Nanobody design against the peptide chain release factor methyltransferase of Buchnera aphidicola

The target, peptide chain release factor N(5)-glutamine methyltransferase, had this sequence: MLNRRILCEPIAYLIKKKEFWSLPLTVSPFTFIPRPETEILIEIIQSMFNNNSKFQILDLGTGSGAVALSLASILPNSYIIGVDNSHEAIKIAKINAEKLLIKNVFFKFSNWFSSLKNISFNIIVSNPPYIDVEDFQNLESDIFFEPYSALVSSEKGYFDIKNIIQNSQKHLLNEGWLLIEHGSTQKKFINEFMKFNNFKNVHSYKDYQGFYRVTIGQKK

The starting binder, a 121-residue nanobody, had this sequence: QVQLVESGGGLVQAGGSLRLSCAASGFTFPIVAERWYRQAPGKEREWVAAISALTGSTYYADSVKGRFTISRDNAKNTVYLQMNSLKPEDTAVYYCNVYVFIRPAADEDYWGQGTQVTVSA

Co-folded model of the target and the binder:
Amino acid sequence: MLNRRILCEPIAYLIKKKEFWSLPLTVSPFTFIPRPETEILIEIIQSMFNNNSKFQILDLGTGSGAVALSLASILPNSYIIGVDNSHEAIKIAKINAEKLLIKNVFFKFSNWFSSLKNISFNIIVSNPPYIDVEDFQNLESDIFFEPYSALVSSEKGYFDIKNIIQNSQKHLLNEGWLLIEHGSTQKKFINEFMKFNNFKNVHSYKDYQGFYRVTIGQKK
Amino acid sequence: QVQLVESGGGLVQAGGSLRLSCAASGFTFPIVAERWYRQAPGKEREWVAAISALTGSTYYADSVKGRFTISRDNAKNTVYLQMNSLKPEDTAVYYCNVYVFIRPAADEDYWGQGTQVTVSA
């Protein structure tokens, strides 16, 4: 364990745990380590809706299940589907649901929307990869232990975000919401791209440090 | 009316300590985060520390990590910044900030008037 930390392996992987929204989560090198700023997704949904709401909610790129499990805990009458294109991530997410005794969640393999044909949601949330490949090489050494595909997106970090925005419209119920985490410099493009894709009430929220982190939009 | 009242600034020698306070009142929306920023003469305002109102998780800029501590007293609705091992580089006006979500598609930042911290060599 000391030798692994000297090689800059993240502490969360060494102890196999990370707290997110006060939930103790199992993590492994096959999953992205939940970030504190991702809790803004949960804060926004909590501020927008009553805790007794009966929604169907999609978490795209669920990883260890951090967002999906947090939403399931604050919305006990809602049902959360978490998807990921990593079978190992889905395995960890299922373990976390069992350990936390959270039952209003279902995890399945999907490459984005590929397994969700003819399914629509009240809310779609995502913390997708958004790091530009050229910026990745300048990051701290412990980030190299996390899955590359969970961090980096092509097209200067926009490929996955654009895919999600474009395809969410047909998977949202009328008046449904899309919420996307992004990098602090990506607000303007995402705001404009959501509006171009017929979202209304588009707004960008800041994280705890005051950097723009989440943009939301409502299906017309 | 929203009010943020900062106190605890002043003149201190390098290596010394100060405790800043920010009393918050008049908020009708849930507070998301409480933060400290600072602005040195001729510099841009920079983030220093934050605390999540719901979880109490704390966050620090690298320049102050290990020296500064943000905390909150829920009974007094007051956030604190304990500043230890102060350096001349910490000289700035320190601002309290409160961040709230107002509507499904809106947010707001509230700012205090600032309190001067001066660290002499």

Residues are numbered sequentially along each chain, without an antibody numbering scheme. All structures and effects on binding were computed, and none was measured.

The site on the target combined a helical surface from P36 to M48, a strand from H203 to K206, the following loop from D207 to G210, and a separate loop bearing W21. At the start, the binder's CDR1 and CDR2 gathered around target Y208, while CDR3 lay against the helical surface and the strand. Each variant was compared with its parent, the best design up to that point.

1. The first variant combined R35Q in CDR1 with L54P in CDR2. These swaps presumably made the binder far inferior to the parent at binding the target. R35 had hydrogen-bonded to the backbone of target D207 and Y208, and L54 had rested against target W21, but the variant yielded no reliable model of the complex. Glutamine is shorter than arginine and uncharged, while proline constrains the backbone, so either swap could have been responsible.

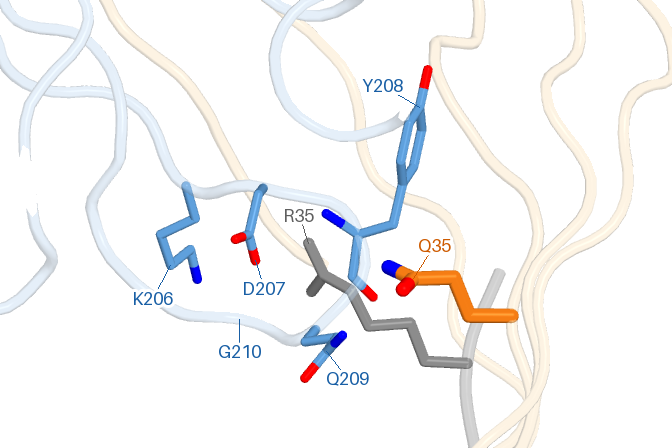
R35Q beside target K206 to G210, with the old side chain gray, the new one orange and target residues blue, as in all the close-ups. Only one of the repeated predictions is pictured each time, with dashes for its possible hydrogen bonds; a bond that most other predictions lack is treated as absent in the text.

2. P30S in CDR1 gave a binder likely on par with the parent. The proline had no consistent contact with the target, and the serine only grazed target S47. Elsewhere, V32 lost its packing against target Y208, and R35 against target Q209. Position 30 apparently lay too near the edge of the interface for this swap to matter, and the parent was retained.

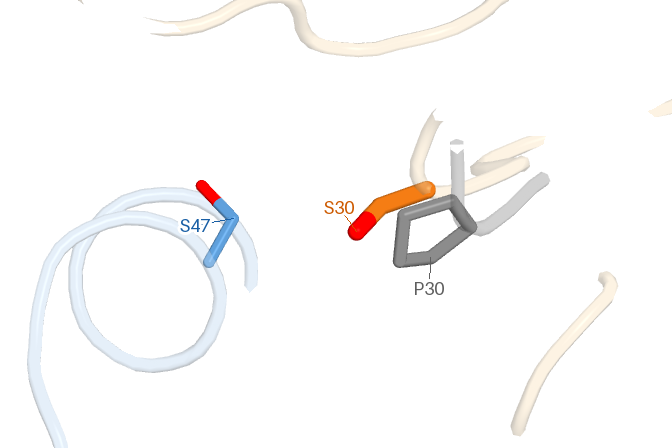
P30S near target S47.

3. With R35Y in CDR1 and S52Q in CDR2, predicted binding fell steeply. No dependable complex emerged to show what replaced the backbone hydrogen bonds of R35 or the contact of S52 with target Y208. A rigid tyrosine ring cannot readily imitate arginine's flexible reach to a backbone. Both variants lacking R35 had now fared badly, although each also carried a second swap.

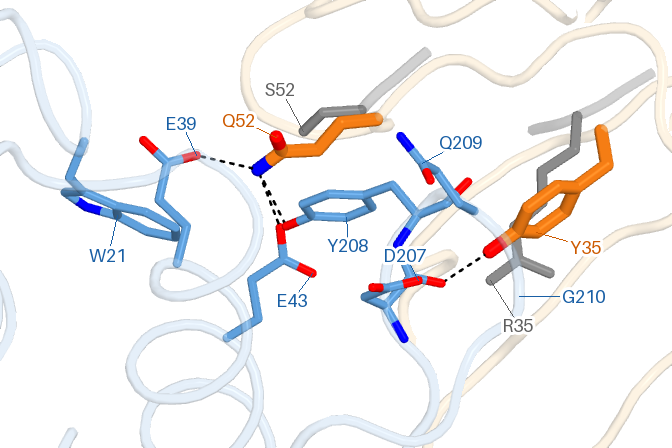
R35Y and S52Q among target W21, E39, E43 and D207 to G210.

4. A105V in CDR3 presumably made the binder superior to the parent. The alanine had contributed a backbone hydrogen bond to target H203, whereas the valine packed against target W177, H203 and I216. Its branched, nonpolar side chain probably covered a patch on these strands that a methyl group could not reach. V32 lost contact with target Y208, but the variant became the new parent.

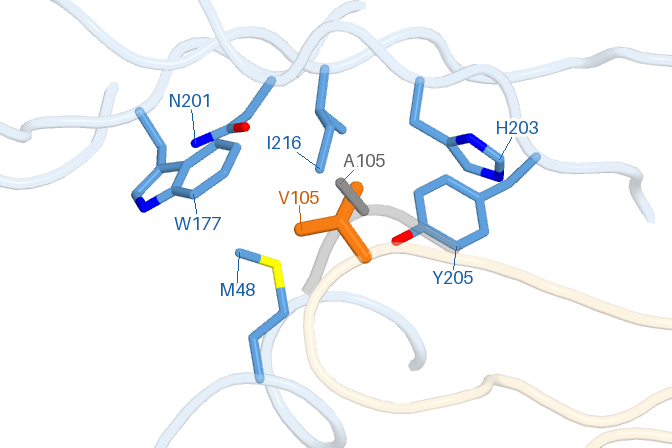
A105V with target W177, H203, Y205 and I216.

5. F101W in CDR3 produced what was likely a much poorer binder. Tryptophan touched the same target residues as phenylalanine: E43, I44, S47 and Y205. However, V105 lost its packing against target H203 and I216, while L54 gained contact with target E43. The larger ring may have fitted badly between helix and strand and displaced the rest of CDR3. Keeping the same neighbors did not guarantee an equally good fit.

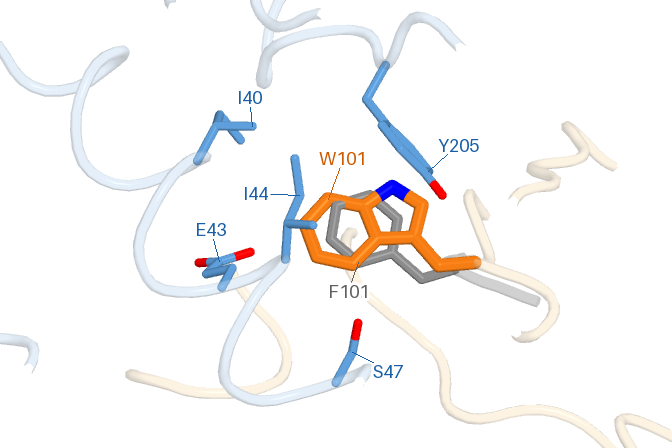
F101W among target I40, E43, I44, S47 and Y205.

6. The next variant paired A33L in CDR1 with S52R in CDR2, and predicted binding rose. In the parent, S52 had hydrogen-bonded to target E43 and touched target Y208. Arginine formed salt bridges with target E39 and E43 and a hydrogen bond to the backbone of target P36, its long, positive side chain suiting this acidic surface. L33 packed against target Y208, as alanine had. In addition, framework W47 gained packing and a hydrogen bond to the backbone at target Y208, and F101 reached target I40. The comparison could not divide the credit between the swaps, and both were carried forward.

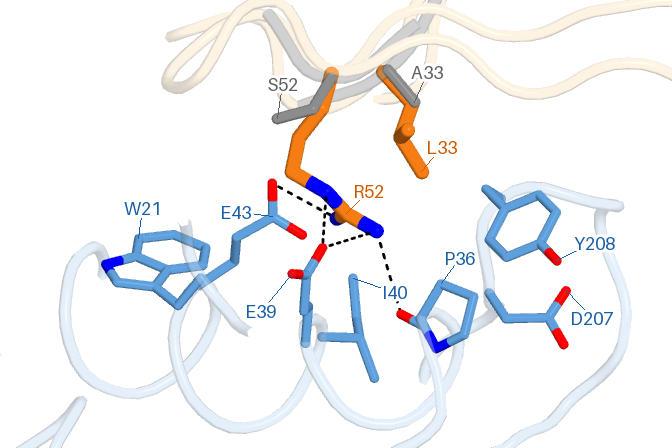
S52R and A33L with target P36, E39, E43 and Y208.

7. I102P in CDR3 was predicted to make the binder superior to the parent. Neither residue made a lasting contact with the target, so the contacts did not explain the gain. Proline might have stiffened the loop next to F101 in a useful shape, but this was conjecture. P102 joined the parent.

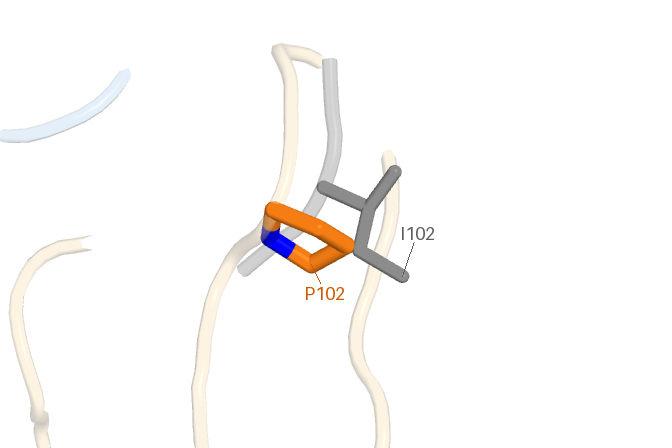
I102P, with no target residue close enough to be drawn.

8. Y59R in CDR2 left the binder likely level with the parent. Both side chains packed against target P36 and Y208, but the tyrosine's hydrogen bond to target E39 gave way to a salt bridge with target E37. R52 gained contacts with target I40 and Y208 while losing its packing against target E43, and R35 stopped packing against target Y208. The exchanges seemed to cancel, and Y59 stayed.

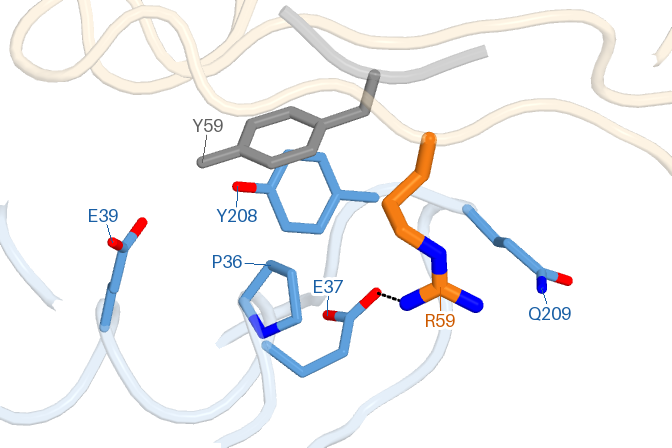
Y59R beside target P36, E37, E39 and Y208.

9. For D107T in CDR3, the predicted direction of binding was downward. Threonine preserved both the hydrogen bond to target H203 and the packing against target Y205, although R35 lost its packing against target Y208. The local contacts offered little explanation. Aspartate's negative charge may have made it the better partner for the histidine, and it was retained.

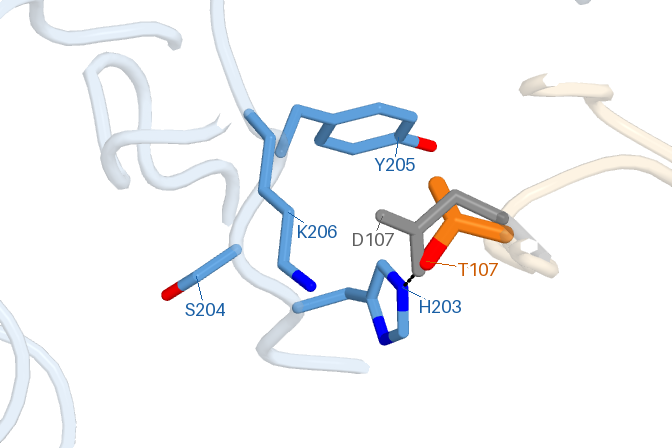
D107T along target H203 to K206.

10. Together, R52L and L54F in CDR2 presumably made the binder inferior to the parent. L52 still touched target W21, E39 and E43, but could not form arginine's salt bridges to the glutamates. F54 met target W21 and Q46, just as leucine had. Placing a nonpolar group against acidic residues was the more evident cost, though an effect of F54 could not be excluded.

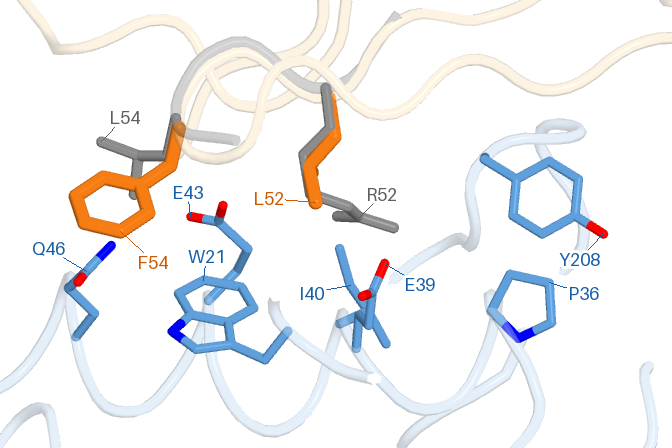
R52L and L54F with target W21, E39, E43 and Q46.

11. L33A, which restored the original CDR1 residue, gave a likely poorer binder. Alanine still touched target Y208, but W47 lost both its packing there and its hydrogen bond to that residue's backbone. V32 shifted from target E43 to Y208, and R35 and R52 gained contacts with target Q209 and Y208, respectively, without making up the loss. This reversion isolated a contribution from leucine, whose bulk probably helped seat target Y208 against W47. L33 was kept.

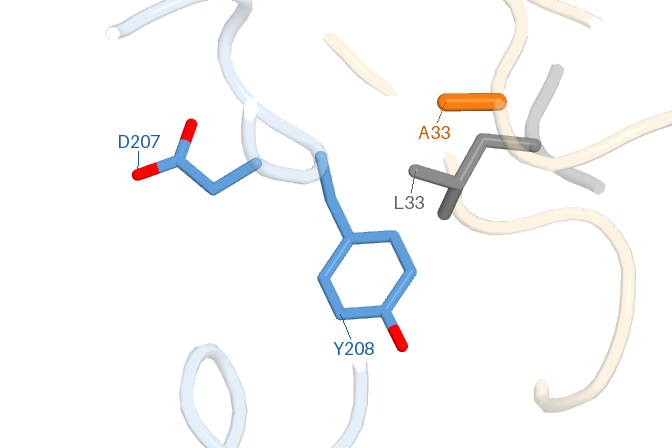
L33A beside target D207 and Y208.

12. With V105W in CDR3, predicted binding was essentially unchanged. Valine had packed against target W177 and H203 in this parent. Tryptophan packed against target W177 and N201, and its backbone hydrogen-bonded to target H203 and Y205, while D107 gained a backbone hydrogen bond to target H203. The position evidently had room for a large ring, but valine apparently supplied enough nonpolar contact already and remained in place.

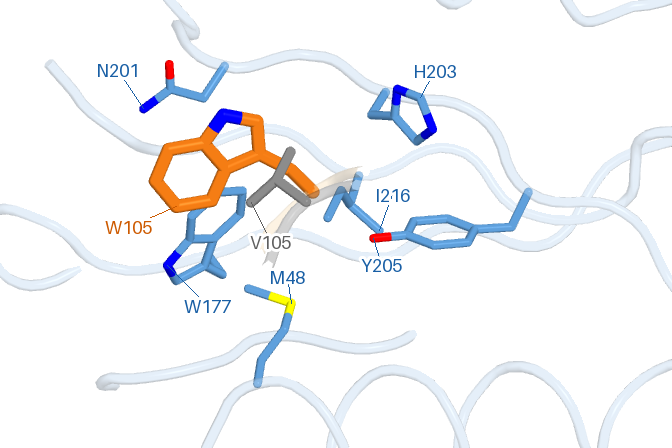
V105W with target W177, N201, H203 and Y205.

13. R35Q in CDR1, this time with T55W in CDR2, was predicted to leave the binder far inferior to the parent. R35 had still been bonded to the backbone of target D207 and Y208, and T55 had lain against target W21. The variant could not be placed on the target with confidence. Tryptophan may have crowded target W21, but the shared feature of all three variants without a reliable complex was the loss of R35.

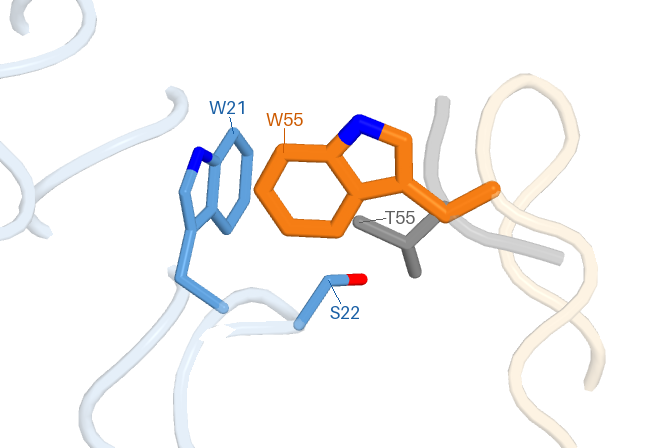
T55W near target W21 and S22, with the variant laid onto the earlier design's pose.

14. F101Q in CDR3 yielded a likely far weaker binder. Phenylalanine had packed against target I40, E43, I44, S47 and Y205. Glutamine kept the contact with target Y205 and hydrogen-bonded to target S47, but lost the rest, including the isoleucines. A polar bond was apparently a poor exchange for filling this largely nonpolar pocket. Taken with F101W, the result suggested that both size and chemistry mattered here.

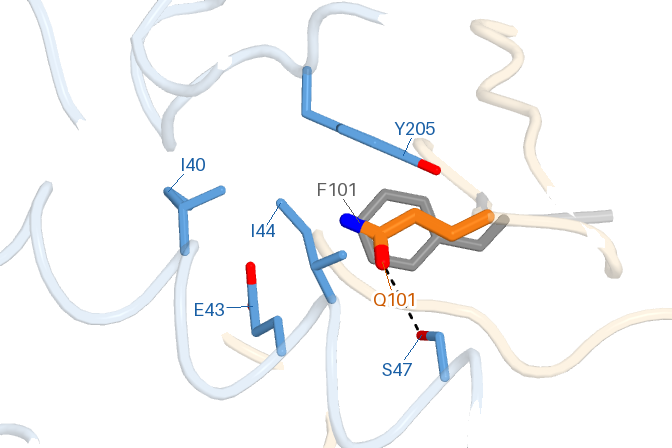
F101Q among target I40, E43, I44, S47 and Y205.

The best design overall was variant 7, which carried A33L, S52R, I102P and A105V. Its complex was modelled with confidence, and it was predicted to bind far better than the starting nanobody.

Its sequence was: QVQLVESGGGLVQAGGSLRLSCAASGFTFPIVLERWYRQAPGKEREWVAAIRALTGSTYYADSVKGRFTISRDNAKNTVYLQMNSLKPEDTAVYYCNVYVFPRPVADEDYWGQGTQVTVSA

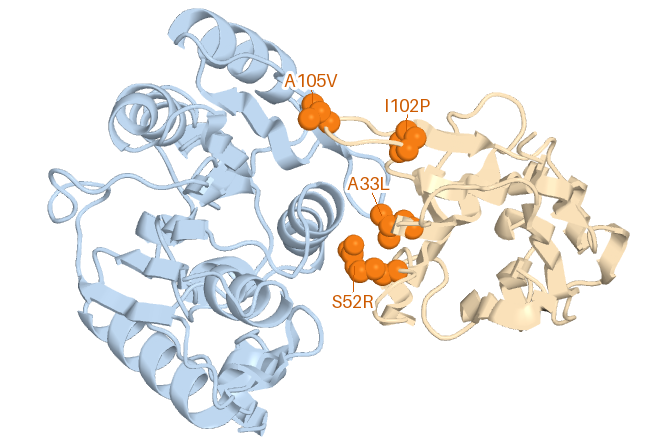
The final complex, with the target pale blue, the binder pale orange and the side chains that differ from the start as orange spheres.

The predictions favored a binder that enclosed target Y208, with leucine at position 33 supported by W47 and Y59, and with R35 reaching the backbone of the same loop. They favored arginine at 52, facing target E39 and E43, although neither arginine was ever swapped alone. In CDR3, they favored phenylalanine at 101 for the pocket between target I40, I44 and Y205, proline beside it at 102, a nonpolar side chain larger than alanine at 105 against target W177, and aspartate at 107 next to target H203. Binder Y99 and D109 held target K206 in both the starting and final models but went untested.

Positions 30 and 59 tolerated the swaps tried, without predicted benefit. The changes to avoid, by these predictions, were a larger or polar residue at 101, a return to alanine at 33, threonine at 107 and, on the evidence of paired swaps, loss of the arginine at 35 or 52.